# A helical minibinder against archaeal NusA

The starting design was a 65-residue minibinder modelled against the transcription elongation factor NusA from Euryarchaeota, or possibly one domain of it.

Target sequence: MKMPICDTCLKTNTLCKVCNEKLKRREITKLDIELARTLYSIDRDYKLGDITFKKSVESDGLIIMIVGKGDVGSTVGRGGKVIRVLRRKFNKRIRVVEDTDDLKKLVGELIHPARITGVNIVYPVSGDAINKIRVDKASKDKMPIDASVIENAVRKIIKKDIEIVFE

Starting design: NQEDEDEFFSFEELQEKVYRFISREEFEEMMEQARAMGGEGDEDYLYYYLYSYYLDYLDRLQQQQ

Predicted structure:
């Protein structure tokens, strides 16, 4: 397993100097530590394998776990058993996404079963570029997470502004 | 929603629960999207994709109370 804290910190309730400095510098969060320790504690029985958990973000009661490429299935486990453990422990919605720079892939994993029909970039007179994510209007009622929650989460994950538009 | 109802479901059981909310055609589109997102040949990813939709529905029901 590759985790945002070292093996010693995974096994104990303490943080070594290096991991504590990461926390102070906001390179990791308390949530990252709790998630990592939870994954470590269940790995023996759940056989998560050689997964990478990189970091998490939180937006309005949703926890998004960012994992290594190809690691989503292994992280959630057979029958979503890891998700069940995490939902009970943290009492929050859980999403697991791959660490990716592909905006369409990231947003697609957050809005399913709603469907992306297009992406375009808008350049306002003042301010940063905005990535407009076009979503089929007929699927709006099927979108499980409010658009603002997703927009805020994506900004935290990849440092890009997006706007979800239903057409 | 009760925790016992959130326990393990087989893929088929989960599929039947989701059919209460979407058509078979919509289900096939969802699974095709999941395969495109990286779920091709990954049964745990496909299960997760479907299970997360079901859990989101349960969360919406709780918010209505």

The binder's third helix supplied most of the interface, lying across the target's glycine-rich Gly77–Gly80 loop, the neighbouring helices and the Arg93–Val96 strand. Its second helix met the target around Gly108 and Pro113. All structures and binding changes described here were computed, and none was confirmed by measurement.

Each mutant was compared with the parent sequence, the best design up to that point. Mutated residues belong to the binder.

## Met30→Ala

Met30, in the second helix, rested against the target's Pro113. The mutation was predicted to be a large downgrade to binding. No reliable bound arrangement emerged, and alanine was presumably too short to cover the proline ring.

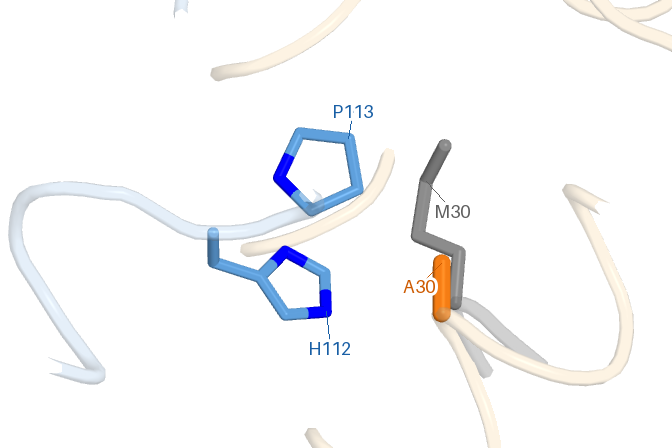
Met30→Ala near target His112 and Pro113, with the old side chain gray, the new one orange and target residues blue. The close-ups each come from a single predicted structure, whose polar contacts are dashed; the discussion ignores those that don't recur across predictions.

## Tyr47→Asn

Tyr47, in the third helix, lay over target Gly79 and Gly80. The computed consequence for complex formation was a loss, and the mutant's placement was uncertain. Glycines leave their backbone exposed, a surface that a broad ring probably covered better than a small amide.

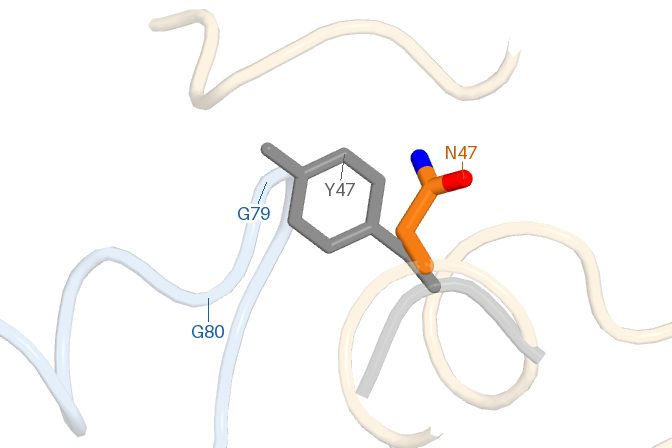
Tyr47→Asn, laid onto the earlier design's pose, beside target Gly79 and Gly80.

## Tyr47→Val

Valine was next substituted for the same glycine-covering ring. The predicted effect was weaker binding, again without a dependable pose. Hydrophobicity alone apparently could not replace tyrosine's reach and flat face.

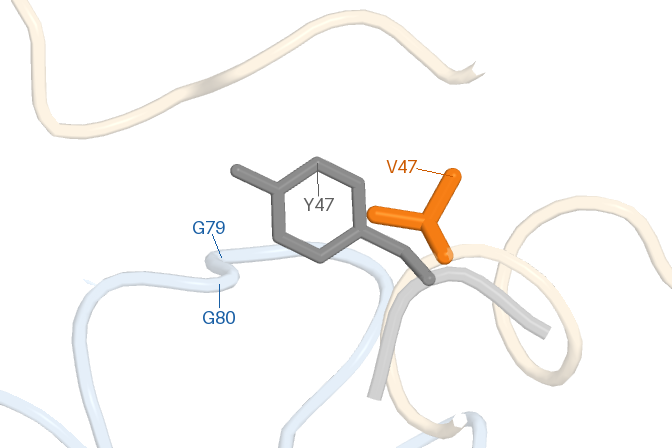
Tyr47→Val beside target Gly79 and Gly80.

## Tyr45→Trp

Tyr45, in the third helix, touched target Val72 and hydrogen-bonded to Glu109. The modelled interaction suffered greatly, and the mutant could not be placed with confidence. Tryptophan is bulkier and lacks the hydroxyl that probably engaged the glutamate.

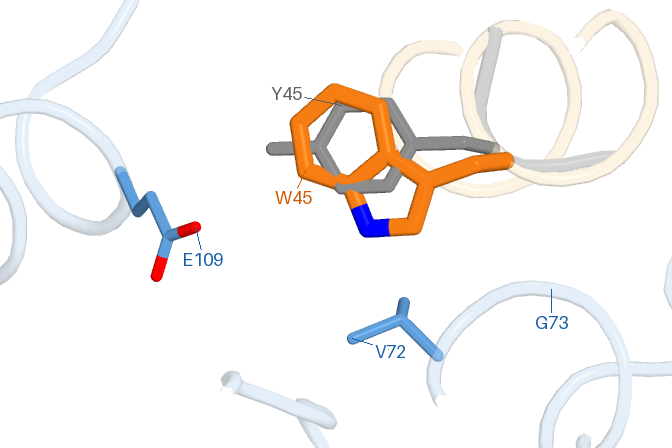
Tyr45→Trp near target Val72, Gly73 and Glu109.

## Met37→His

Met37, in the second helix, leaned on target Gly108 and Glu109. Against the parent sequence, the mutant was predicted to be a poorer binder. Its pose was unresolved, but a rigid, polar ring may have fitted this helical surface less well than flexible methionine.

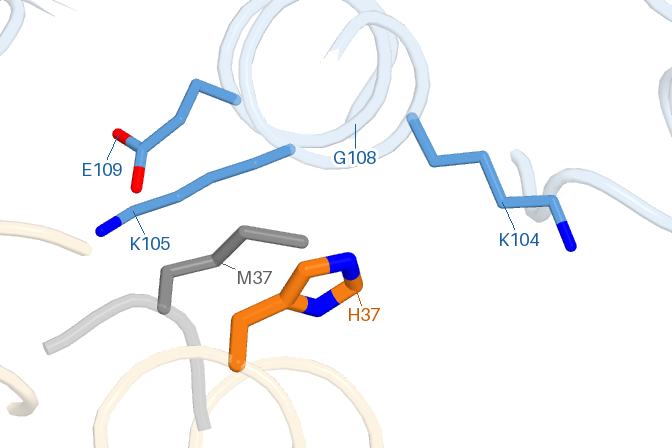
Met37→His near target Lys105, Gly108 and Glu109.

## Tyr49→Ile

Tyr49, in the third helix, contacted target His112 and hydrogen-bonded to it through its own backbone. The mutation came out as a predicted upgrade and was carried forward. Ile49 kept the contact without the hydrogen bond. A compact hydrophobic group may have sat more easily against the histidine, although the contacts alone did not explain the gain.

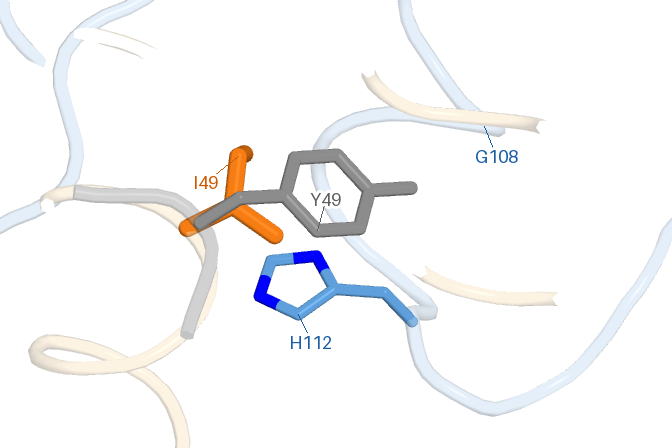
Tyr49→Ile near target Gly108 and His112.

## Gly38→Ser

Gly38, in the loop after the second helix, had no persistent contact with the target. The predicted result for complex formation was a loss, with no well-defined pose. Contacts offered no explanation, though the turn may have needed backbone angles that glycine adopts most readily.

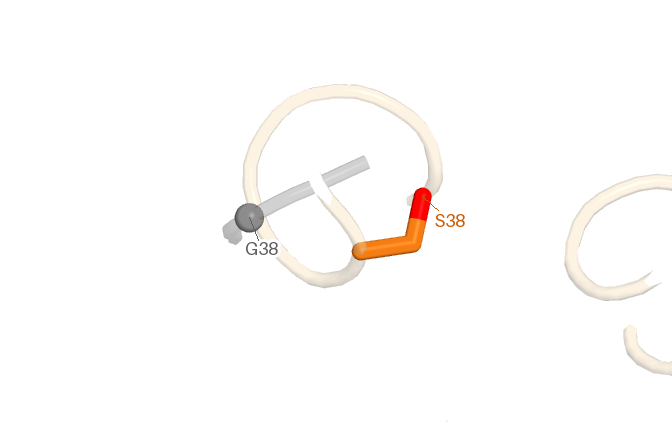
Gly38→Ser, with no target residue close enough to be drawn.

## Asp44→Arg

In the parent sequence, Asp44 of the third helix sat against target Gly73, Gly77 and Arg78, forming a salt bridge with the arginine. Binding was expected to weaken, and no trustworthy complex was obtained. Reversing the charge probably traded attraction to Arg78 for repulsion.

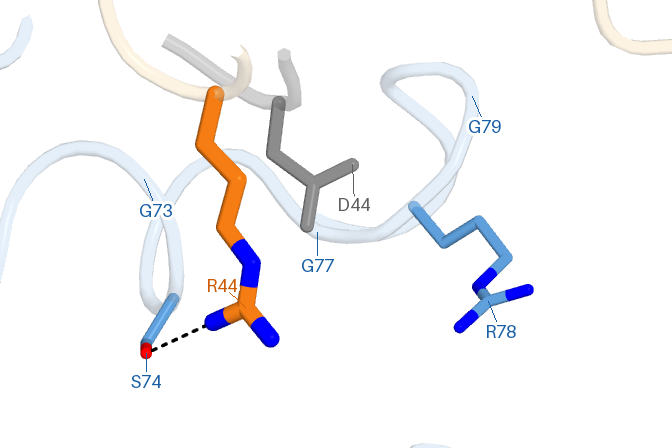
Asp44→Arg near target Gly73, Gly77 and Arg78.

## Tyr47→Thr

Threonine replaced the ring lying on target Gly79 and Gly80. The computed interaction suffered. Thr47 reached only Gly79, and among other shifts, binder Glu26 lost its salt bridge to target Lys142 and binder Tyr48 its packing against Val96. Like asparagine and valine, threonine seemed too small to cover the loop.

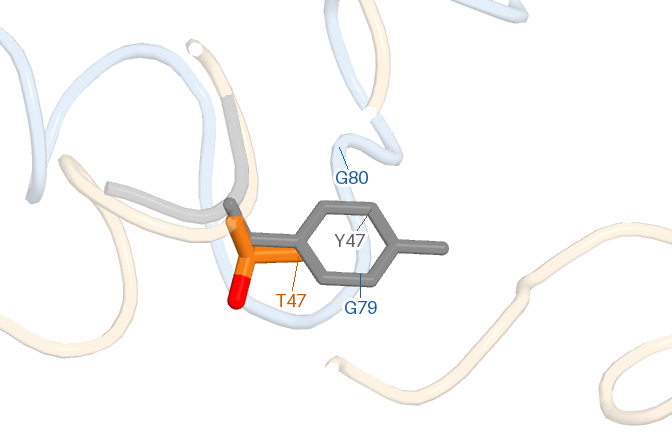
Tyr47→Thr beside target Gly79 and Gly80.

## Phe8→Pro

Phe8, in the binder's N-terminal loop, touched target Gly79. Predicted binding was about the same, so the parent sequence was retained. Pro8 met target Arg84 instead, while binder Arg60 gained a hydrogen bond to the Asp141 backbone and binder Met30 lost contact with His112. These changes may have roughly cancelled.

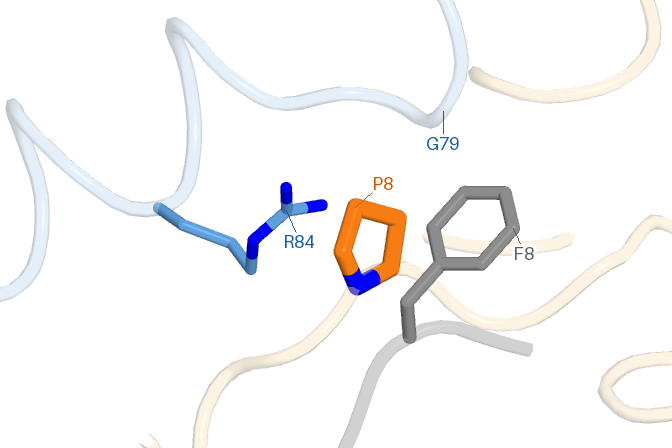
Phe8→Pro near target Gly79 and Arg84.

## Met30→Ala on the Ile49 background

Met30 now contacted both His112 and Pro113 of the target. Its truncation was again predicted to be a severe downgrade, leaving the pose uncertain. The result on both backgrounds suggested that this loop needed a long nonpolar side chain against it.

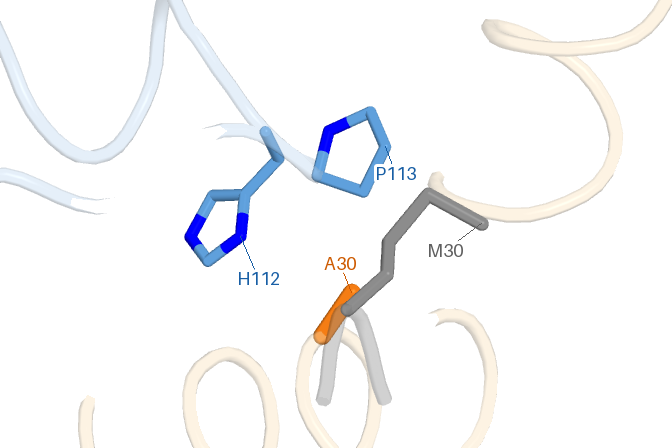
Met30→Ala near target His112 and Pro113.

## Asp44→Tyr

Tyrosine replaced the aspartate that lay by target Gly73 and Gly77 and paired with Arg78. The modelled consequence was a loss, without a settled binding mode. Both tyrosine and arginine removed the negative charge and added bulk, so either change could have been responsible.

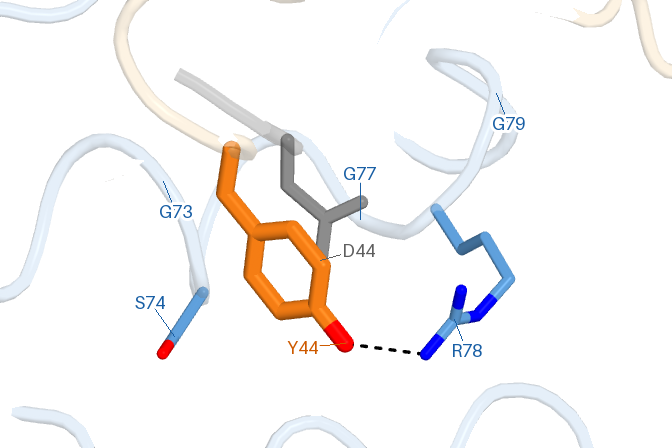
Asp44→Tyr near target Gly73, Gly77 and Arg78.

## Tyr45→Leu

Leucine took the place of the tyrosine bridging target Val72 and Glu109. Much weaker binding was predicted, and no convincing pose was found. With tryptophan also disfavored, the site appeared to need tyrosine's particular combination of shape and hydroxyl.

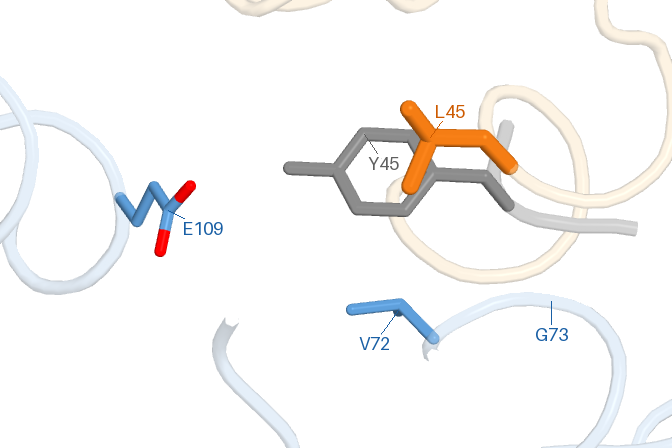
Tyr45→Leu near target Val72, Gly73 and Glu109.

## Gln33→Arg

Gln33, in the second helix, hydrogen-bonded to the backbone of target Gly108. The predicted interaction benefited greatly, and this mutant became the parent sequence. Arg33 lay against target His112 and Arg115 and hydrogen-bonded to the backbones of Pro113 and Ala114. Elsewhere, binder Tyr57 gained contact with Lys142 and binder Arg60 bonded to the Asp141 backbone. Arginine's length and hydrogen-bond donors suit exposed carbonyls, which apparently outweighed the like charge of nearby Arg115.

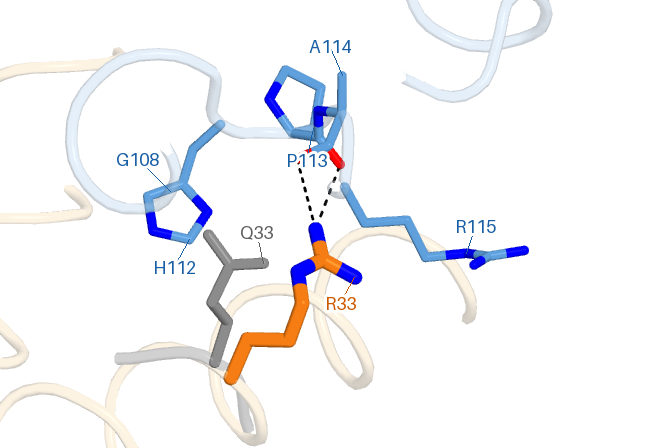
Gln33→Arg near target His112, Pro113, Ala114 and Arg115.

## Asp4→Glu

Asp4, in the N-terminal loop, made no lasting contact with the target. Against the parent sequence, the mutant was computed to be a poorer binder. Glu4 formed no lasting contact either and kept the same charge, so the interface did not explain the loss.

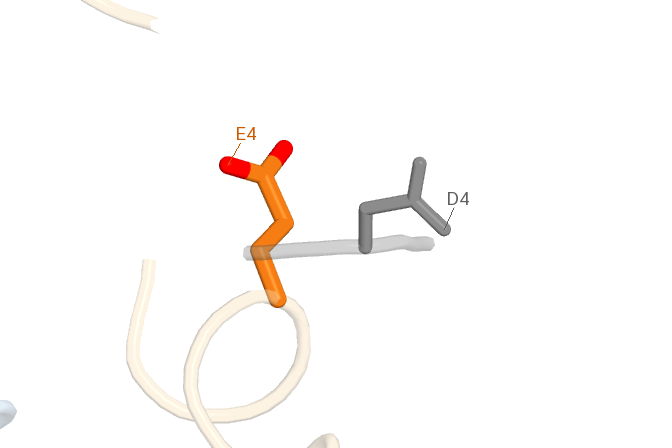
Asp4→Glu, with the old binder laid onto the new pose and no target residue close enough to be drawn.

## Tyr48→Leu

Tyr48, in the third helix, nestled among target Val72, Val76, Ile83, Arg95 and Val96 and hydrogen-bonded to the Val96 backbone. The mutation amounted to a major predicted downgrade, with no secure placement on the target. Leucine probably underfilled this largely hydrophobic pocket, and its side chain could not supply the hydrogen bond.

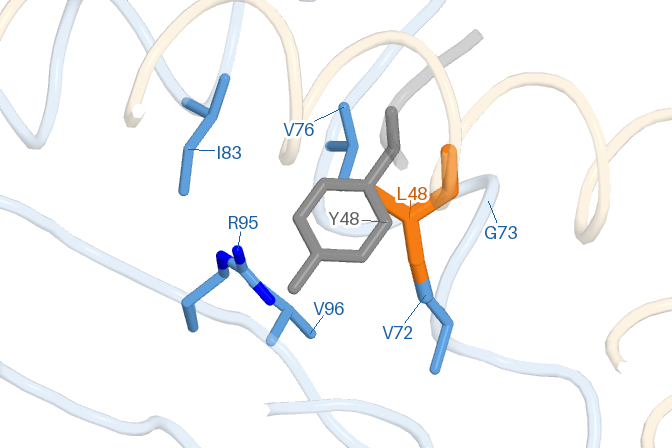
Tyr48→Leu among target Val72, Val76, Ile83, Arg95 and Val96.

## Leu55→Val

Leu55, in the third helix, rested on target Arg87. The predicted consequence for complex formation was a gain, and the mutation was kept. Val55 still touched Arg87. Binder Tyr57 added contacts with target Asp141 and Met143, and binder Arg60 formed a salt bridge with Asp146, while contacts from binder Phe8, Tyr51 and Ser52 were lost. The smaller side chain may have let the helix settle toward the target's Asp141–Asp146 segment.

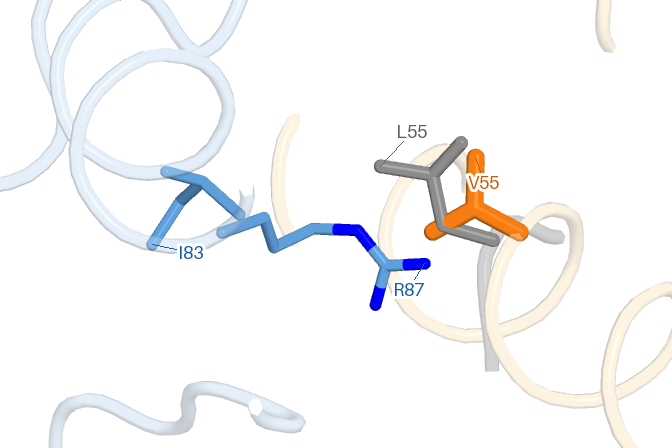
Leu55→Val near target Ile83 and Arg87.

## The resulting design

The best design overall carried Gln33→Arg/Tyr49→Ile/Leu55→Val. It was predicted to bind far better than the starting design, with a confidently modelled interface.

Final sequence: NQEDEDEFFSFEELQEKVYRFISREEFEEMMERARAMGGEGDEDYLYYILYSYYVDYLDRLQQQQ

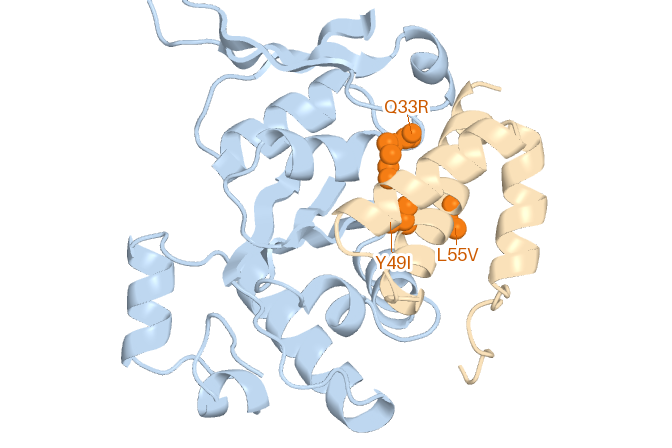
The whole final complex, with the target pale blue, the binder pale orange and the side chains at positions 33, 49 and 55 as orange spheres.

## What this target asks of a binder

The predictions favored a tyrosine-rich third helix: Tyr48 in the pocket by target Val96, Tyr45 between Val72 and Glu109, and Tyr47 across the glycine loop. Around the target's His112–Arg115 loop, they favored the long nonpolar Met30, the backbone-binding Arg33 and the compact Ile49. Methionine was preferred to histidine at binder position 37, and valine to leucine at 55.

Complementary charges bordered this core. Asp44, facing target Arg78, was favored over both larger, non-acidic replacements. The final model also paired binder Asp56 and Asp59 with target Arg87, Glu26 with Lys142, and Arg60 with Asp146, although these binder positions were never mutated.

The changes most disfavored by the predictions were shortening Met30 and replacing Tyr45 or Tyr48. Smaller residues at 47 and bulky, non-acidic ones at 44 also carried a predicted cost, as did altering Gly38 or Asp4, even though neither steadily touched the target.